Side-chain replacements in a nanobody against an HPt domain-containing protein

The target is an HPt domain-containing protein from Flavobacteriia, and the sequence used here may be a single domain of it. The site is a mostly helical surface where hydrophobic side chains lie among charged and polar ones.

Target sequence: MSENDILELEQLKESFGDDPETFIAVLEMFMIEVPNDYEDLKNKMSIEDYYASGLLAHKVKSSYRMLGMEKETLLLQEIENRAKRKEQIEEIPRLFKQFQDGYEEGLKLIMRTIKSLKRR

Starting nanobody: EVQLVESGGGLVQPGRSLTLSCAASGFTITGPSVGWYRQAPGKQRELVAAIKGEATVYADSVKGRFTISRDNAKNSIYLQMNSLRPEDTALYYCAAFDFEASALYWGQGTQVTVSS

A model of the two together, with the target as the first chain:
Amino acid sequence: MSENDILELEQLKESFGDDPETFIAVLEMFMIEVPNDYEDLKNKMSIEDYYASGLLAHKVKSSYRMLGMEKETLLLQEIENRAKRKEQIEEIPRLFKQFQDGYEEGLKLIMRTIKSLKRR
Amino acid sequence: EVQLVESGGGLVQPGRSLTLSCAASGFTITGPSVGWYRQAPGKQRELVAAIKGEATVYADSVKGRFTISRDNAKNSIYLQMNSLRPEDTALYYCAAFDFEASALYWGQGTQVTVSS
């Protein structure tokens, strides 16, 4: 496993310039905000409230997009689109499972990145 | 225009208390995640406390001594700092994070100095 991998910072650099202290602050706030939003999303999925799930997917997507995490962003975008358009709704649980399968590793990647930036 | 303005810093003796305030304008503090950061001389800026909705988070070094709170009517957040120690000496910043807009706002900072 890639225990030494860190997040690529290009999206953060485009948004904020090459400022590691700002990157640390954004990543730390992500770790506060996203787990709470993820639990809300998981709860709405468990009761098959796909309208609310789509709204929460939009919110969580914005956090991943800011960090440049494309895989997570695309999965959440697809959930949002299907929920909003009421198209192929039966695919939403599968898409969410794919997001869930990578969720914890994504958090670990972000935590490693924070630690790497703090060693500077 | 979004602005965050900190106040309440100063020079205090160890063991004493201070309350920091952060007044927000140009946005409502209930939407974004908001928090307090500090930077000691020669060190990196570090998270002290954050609040989003009802959820709060504290750095291990300040748990039990510092309390973050929010006053929606005054569009302000506060940091109550009790049992201050010399290692709490730092420039304290208020920050707000709007992930949907990819925007991060910082205040100018207020100095807290804890010295005998």
């Amino acid at each position: 496993m890639s225990e030494n991998d860190i997040l690529e910072l290009e999206q953060l650099k485009e948004s904020f310039g090459d400022d590691p202290e700002t990157f640390i602050a954004v990543l730390e706030m992500f770790m506060i905000e996203v787990p709470n939003d993820y639990e809300d999303l998981k709860n709405k999925m468990s009761i098959e409230d796909y309208y609310a799930s789509g709204l929460l997917a939009h919110k969580v997507k914005s956090s991943y997009r800011m960090l440049g995490m494309e895989k997570e962003t695309l999965l959440l975008q697809e959930i949002e689109n299907r929920a909003k358009r009421k198209e192929q709704i039966e695919e939403i649980p599968r898409l969410f499972k794919q997001f869930q399968d990578g969720y914890e590793e994504g958090l670990k990647l972000i935590m490693r990145t924070i630690k790497s930036l703090k060693r500077r | 225009e979004v602005q965050l303005v900190e106040s309440g810093g100063g020079l205090v003796q160890p063991g004493r208390s201070l309350t920091l305030s952060c007044a927000a304008s140009g946005f409502t503090i209930t939407g974004p995640s908001v928090g307090w950061y500090r930077q000691a001389p020669g060190k990196q800026r570090e998270l002290v406390a954050a609040i989003k909705g009802e959820a709060t988070v504290y750095a291990d070094s300040v748990k039990g001594r510092f309390t973050i709170s929010r006053d929606n009517a005054k569009n302000s957040i506060y940091l109550q700092m009790n049992s201050l120690r010399p290692e709490d000496t730092a420039l304290y910043y208020c920050a707000a994070f709007d992930f949907e807009a990819s925007a991060l706002y910082w205040g100018q900072g207020t100095q807290v100095t804890v010295s005998s």

Residues are numbered sequentially along each chain, not by an antibody scheme. All structures and binding effects described here come from computation rather than experiment.

In the starting complex, the nanobody's CDR3 lays Phe97 and Phe99 across a patch that includes target Ala25, Val26, Met29, Phe30 and Met66. CDR1 and CDR2 meet target Met29, Ile32 and Glu33, and several framework residues also touch the site. Each candidate is built from the current lead and compared with it, beginning with the starting nanobody.

1. A55N leaves predicted binding about the same. In CDR2, Ala55 only grazes target Asn36, and asparagine does no more, so its amide gains no hydrogen bond with the target. Framework Tyr37 loses its contact with target Met29 at no evident cost. The replacement is not kept.

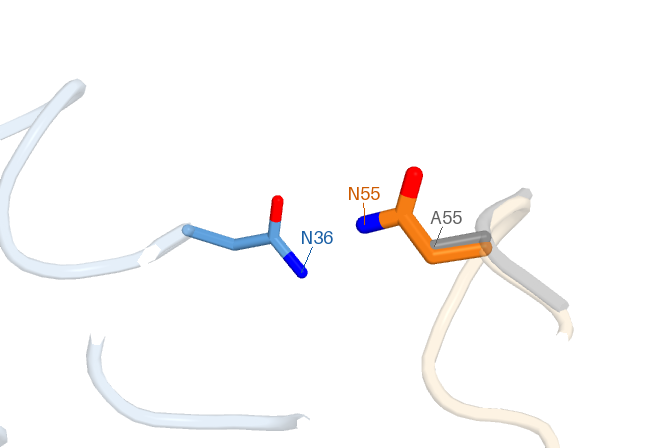
A55N beside target Asn36, with the old side chain in gray, the new one in orange and the target in blue. These views use one predicted model apiece and draw its polar contacts as dashes; the discussion ignores those that don't recur across predictions.

2. F97D+F99K+E100H+S102L is predicted to diminish binding sharply. All four replacements lie in CDR3, where Phe97 covers target Ala25, Val26 and Met29, and Phe99 sits against target Met29, Phe30, Glu33, Ser63 and Met66. The candidate cannot be placed reliably on the target, so its new contacts are unknown. Putting charges on a largely nonpolar patch is a likely cause, though the four effects cannot be separated.

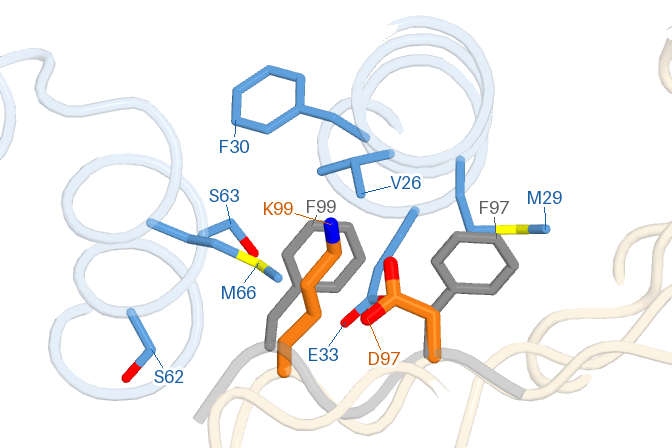
F99K and F97D, overlaid on the current lead's pose, with target Val26, Met29, Phe30, Glu33, Ser62, Ser63 and Met66.

3. For S33R, the predicted effect is neutral. Ser33 in CDR1 touches target Met29 and hydrogen-bonds to target Glu33; arginine keeps the first contact and turns the second into a salt bridge. New hydrogen bonds appear elsewhere, but binder Tyr37 and Ala50 both lose contact with Met29. The gains and losses may cancel, and serine stays.

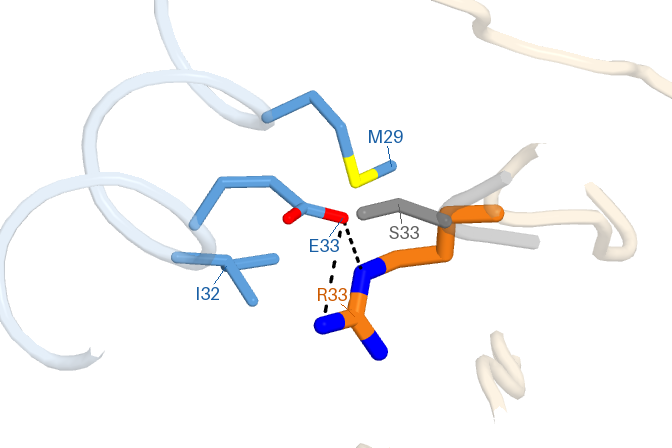
S33R with target Met29, Ile32 and Glu33.

4. V57E+F97Y+F99L+E100R has a strongly negative predicted effect. In the current lead, CDR2 Val57 rests on target Ile32, the CDR3 phenylalanines cover the hydrophobic patch, and Glu100 hydrogen-bonds to target His58. No dependable complex emerges for the candidate. Altering both aromatic residues may spoil the fit even without charging them, but the other replacements could contribute too.

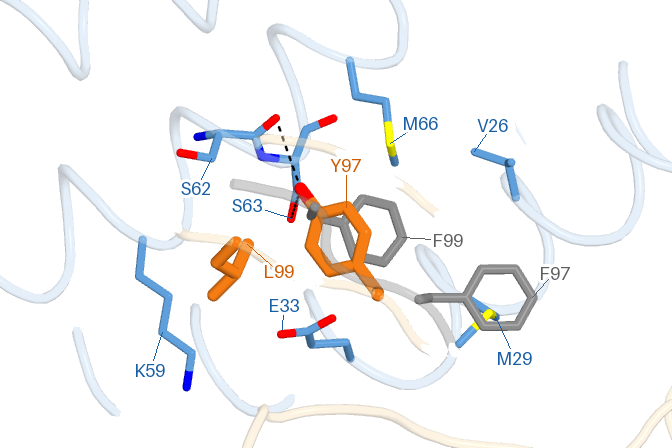
F99L and F97Y with target Val26, Met29, Glu33, Lys59, Ser62, Ser63 and Met66.

5. K52F makes no clear difference to predicted binding. Lys52 in CDR2 forms a salt bridge with target Glu33 but also lies near the positive charge of target Lys59. Phenylalanine removes both the attraction and the repulsion, and lies against target Ile32, Glu33 and Asn36. This looks like an even trade, and the current lead stands.

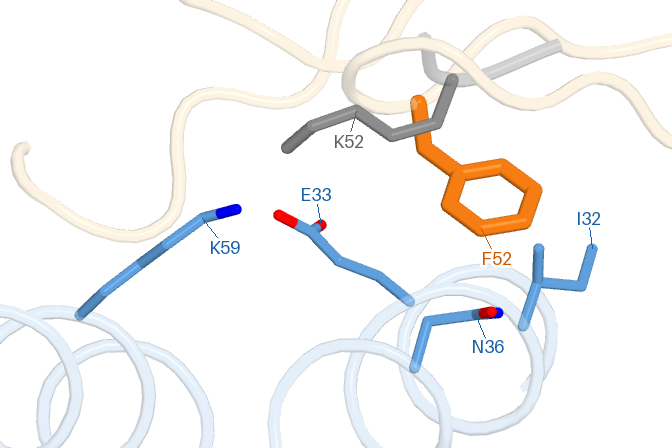
K52F among target Ile32, Glu33, Asn36 and Lys59.

6. With S33G+A50S+F97Y+S102T, the predicted effect is large and negative. Binder Ser33, Ala50 and Phe97 all contact target Met29 beforehand, while Ser102 only skims target Phe16 and Met66. The candidate's position on the target is too uncertain to read contacts from. Disturbing the surroundings of Met29 from all three CDRs is a plausible cause, with no single replacement identifiable as responsible.

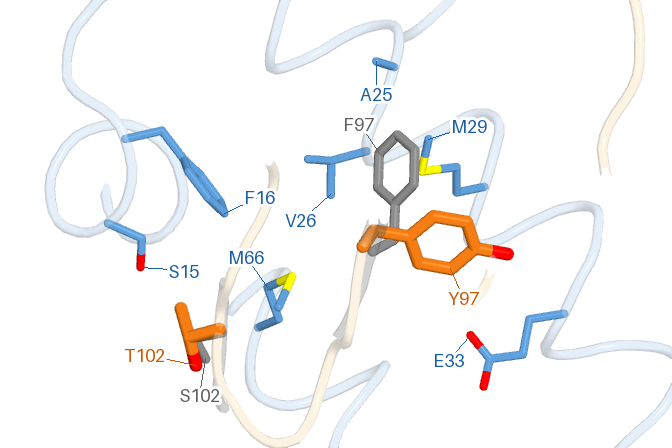
F97Y and S102T with target Ser15, Phe16, Ala25, Val26, Met29, Glu33 and Met66.

7. V57Y is predicted neither to boost nor to diminish binding. Tyrosine leans on target Ile32 just as valine does, and its larger ring finds no further partner. Binder Tyr37 gains a hydrogen bond to the backbone of target Ala25, without a clear benefit. Valine remains.

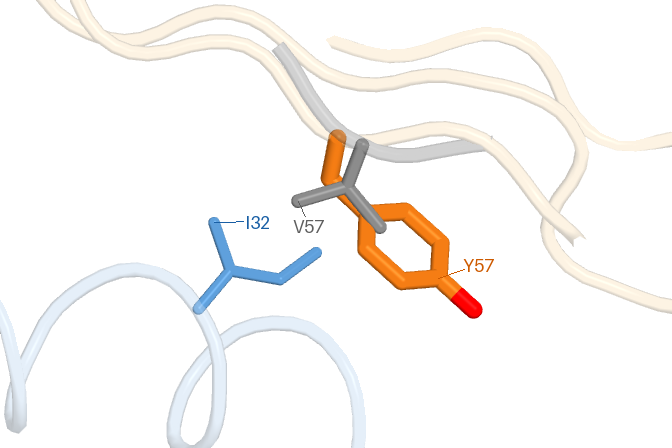
V57Y next to target Ile32.

8. The predicted effect of V57I is also neutral. Isoleucine preserves the contact with target Ile32. Elsewhere, binder Tyr37 gains hydrogen bonds to target Ala25 and Glu28, while binder Ala50 loses target Met29. Position 57 appears to tolerate extra bulk without rewarding it, and the current lead is unchanged.

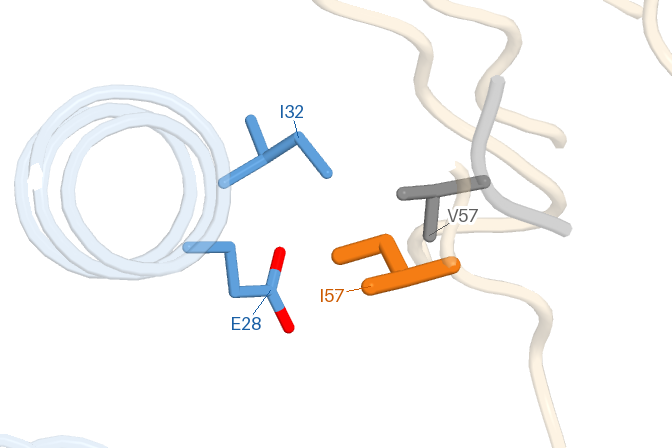
V57I with target Glu28 and Ile32.

9. L104P is predicted to diminish binding. Leu104 in CDR3 contacts target Thr22, whereas proline reaches target Phe16 and Val26 as well, so the contacts do not explain the loss. Proline restricts the backbone and lacks an amide hydrogen, which may disfavor the shape this loop needs. Touching more of the target is no guarantee of improvement.

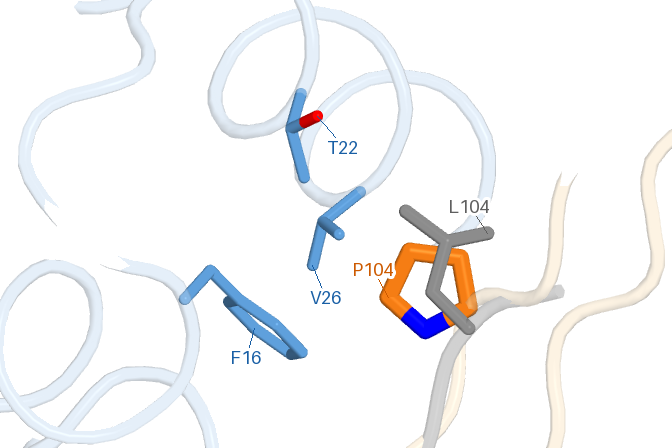
L104P with target Phe16, Thr22 and Val26.

10. K52Y is predicted to boost binding. The binder gives up its salt bridge to target Glu33 and sheds the like charge near target Lys59. Tyrosine lies along target Glu33, Asn36 and Asp37 and hydrogen-bonds to both Asp37 and Lys59. Since phenylalanine is neutral here, the gain probably comes from the hydroxyl, which can both donate and accept hydrogen bonds. This candidate becomes the current lead.

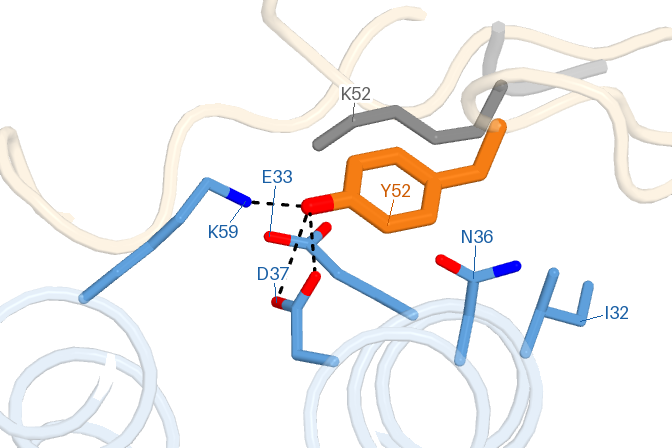
K52Y among target Ile32, Glu33, Asn36, Asp37 and Lys59.

11. For Y52R, the predicted effect is negative. Arginine touches target Glu33 and forms a salt bridge with target Asp37, but it loses the contact with Asn36. It also puts a positive charge beside target Lys59, where tyrosine offers a hydrogen bond. This region of mixed charge seems to suit an uncharged polar ring better, so Tyr52 stays.

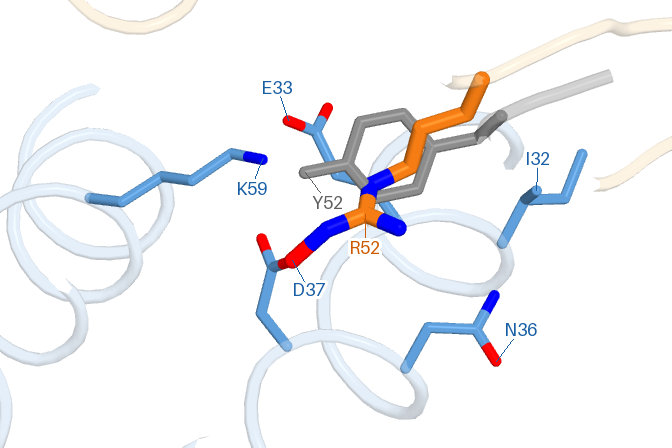
Y52R among target Ile32, Glu33, Asn36, Asp37 and Lys59.

12. L104A has a positive predicted effect. The smaller CDR3 side chain contacts target Phe16 instead of Thr22. Framework Gln44 shifts its hydrogen bond from the backbone of target Arg120 to that of Lys118, and binder Tyr52 now presses against target Lys59. Removing bulk without proline's constraint may let the nanobody settle more comfortably. Ala104 joins Tyr52 in the current lead.

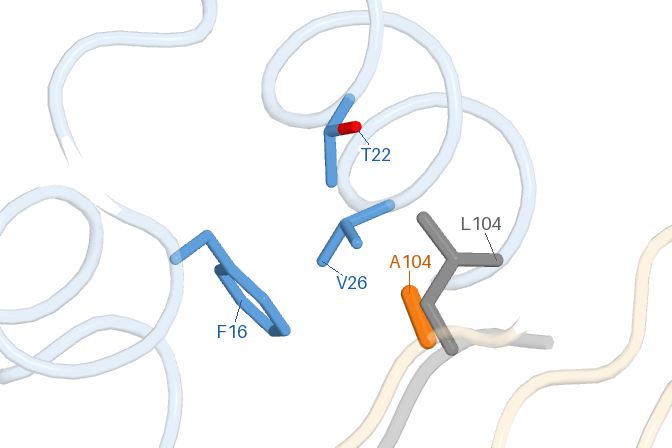
L104A with target Phe16, Thr22 and Val26.

13. Together, V34A+V57K+E100S+A104G are predicted to boost binding. In CDR1, Ala34 brushes target Met29, where valine has no lasting contact, and Lys57 keeps the CDR2 contact with target Ile32. In CDR3, Ser100 gives up glutamate's hydrogen bond to target His58 and only grazes Ser62, while Gly104 retains just a light touch on target Phe16. Framework Tyr37 gains a hydrogen bond to target Glu28, and framework Arg45 settles against target Glu21. The replaced residues' own contacts do not explain the gain, which may reflect a better overall fit. None can be credited alone, and all four are carried forward.

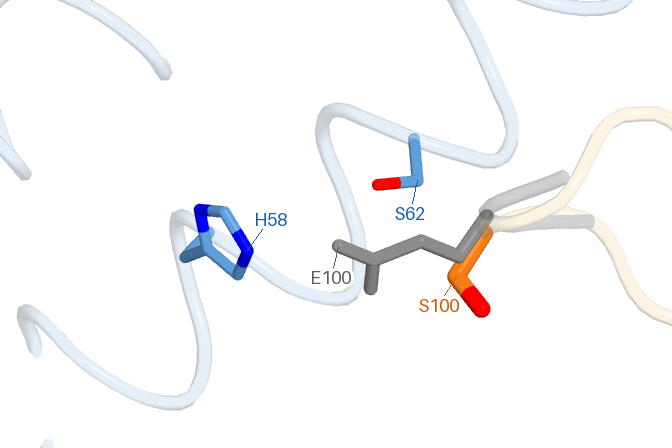
E100S with target His58 and Ser62.

14. The predicted effect of G31D+Y52H+S100E+S102G is negative. His52 keeps contact with target Glu33 and a hydrogen bond to Lys59, but loses tyrosine's interactions with Asn36 and Asp37. Binder Glu100 makes fuller contact with target Ser62, position 31 still has no stable partner, and position 102 stays at the margin. The shorter ring at 52 is the most visible suspect, although it is not tested alone.

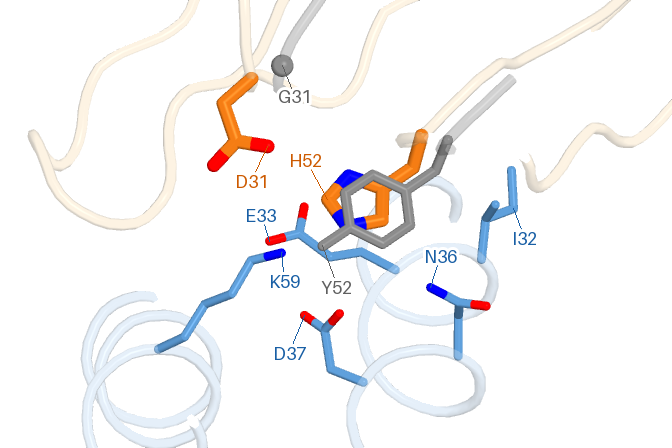
Y52H and G31D with target Ile32, Glu33, Asn36, Asp37 and Lys59.

15. A34R+F99I+S100E+G104A is predicted to diminish binding greatly. Ile99 touches target Glu33, Ser62 and Ser63 but no longer reaches Val26, Met29, Phe30 or Met66, the hydrophobic partners of Phe99. Binder Arg34, like alanine, only brushes Met29. Glu100 gains hydrogen bonds to target His58 and Ser62, and Ala104 rests on target Phe16 again, yet these do not rescue the candidate. Losing the aromatic ring probably dominates, though the combination cannot prove it.

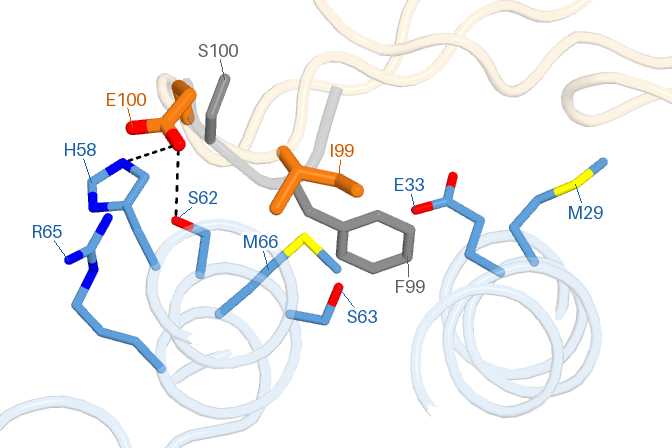
F99I and S100E with target Met29, Glu33, His58, Ser62, Ser63, Arg65 and Met66.

16. With A103K, predicted binding is essentially unchanged. Ala103 in CDR3 lies at the fringe of target Phe16 and Met66, and lysine only skims Phe16. Its charge presumably stays in solvent. Binder Tyr37 gains contact with target Met29 as Phe99 loses target Val26, and the replacement is not kept.

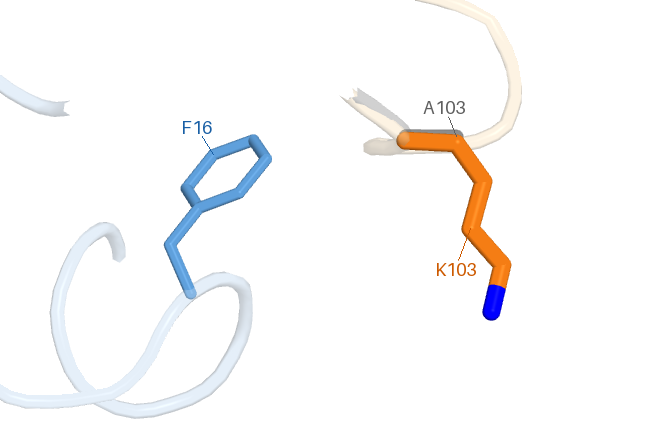
A103K near target Phe16.

17. A50Y has a strongly negative predicted effect. Ala50 in CDR2 sits against target Met29; tyrosine keeps that contact, adds target Ile32 and hydrogen-bonds to target Glu33. However, binder Phe99 loses contact with Glu33, and binder Tyr37 loses its hydrogen bond to target Glu28. A large ring in a space suited to a methyl group may push neighboring contacts out of place.

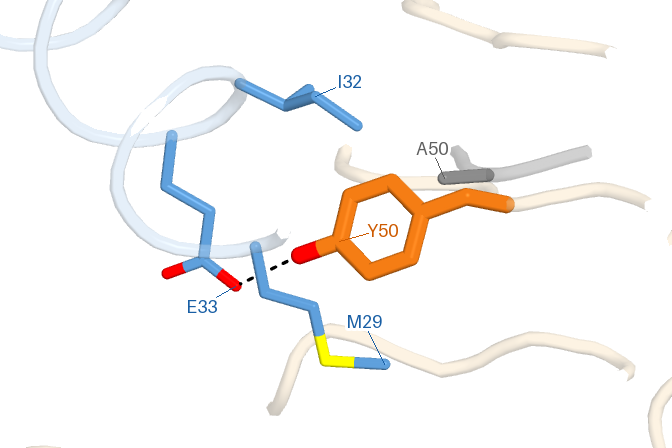
A50Y with target Met29, Ile32 and Glu33.

18. S33R, now made on the current lead, is predicted to diminish binding sharply. Binder Ser33 here hydrogen-bonds to target Glu33 through both backbone and side chain. Arginine substitutes a salt bridge and still touches target Met29, but other interactions give way: binder Tyr37 loses its bond to target Glu28, Arg45 its salt bridge to target Glu21, and Tyr52 its contact with target Asn36. The same replacement is neutral in candidate 3, which suggests that the altered interface has less room for it.

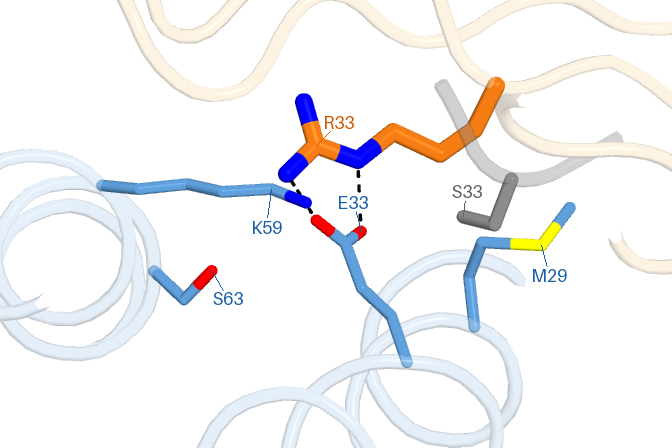
S33R with target Met29, Glu33, Lys59 and Ser63.

19. For S33D, the predicted effect is strongly negative. Serine's contacts with target Met29 and Glu33 cannot be compared with new ones, because no trustworthy complex is obtained. Aspartate would put a negative charge beside Glu33 and remove the hydroxyl that donates a hydrogen bond to it, so repulsion is a reasonable explanation. Ser33 stays.

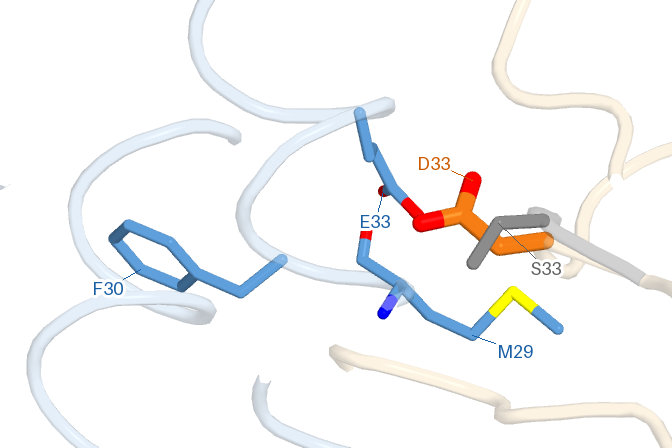
S33D, overlaid on the current lead's pose, with target Met29, Phe30 and Glu33.

The best design overall is candidate 13, which differs from the start by V34A+K52Y+V57K+E100S+L104G. It is predicted to bind far better than the starting nanobody, and its interface is modelled with confidence.

Final sequence: EVQLVESGGGLVQPGRSLTLSCAASGFTITGPSAGWYRQAPGKQRELVAAIYGEATKYADSVKGRFTISRDNAKNSIYLQMNSLRPEDTALYYCAAFDFSASAGYWGQGTQVTVSS

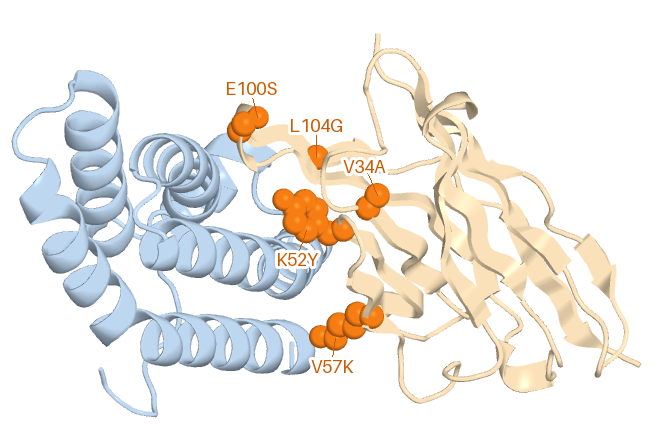
The whole final complex, with the target in pale blue, the binder in pale orange and the side chains that differ from the start as orange spheres.

The predictions favor a binder that covers the hydrophobic patch around target Met29 with Phe97 and Phe99. Every candidate that alters either fares much worse, although always alongside other replacements. Next to these rings, small residues are favored: Ala50 against Met29, and Ser33 hydrogen-bonded to target Glu33. At binder position 52, tyrosine does best, combining ring packing with hydrogen bonds to target Asp37 and Lys59. The framework extends the interface, with Tyr37 and Leu47 at target Glu28, Arg45 at Glu21, Gln44 at Lys118, and Trp106 at Thr22 and Ala25.

At binder position 104, the predictions prefer alanine to leucine, and glycine is accommodated in the best combination. Positions 55, 57 and 103 are largely indifferent to the single replacements tried. The changes to avoid are a charged residue at 33, a bulky one at 50, a positive charge at 52, proline at 104 and loss of the CDR3 phenylalanines. An added hydrogen bond or salt bridge appears to be a poor trade when it unsettles the contacts around it.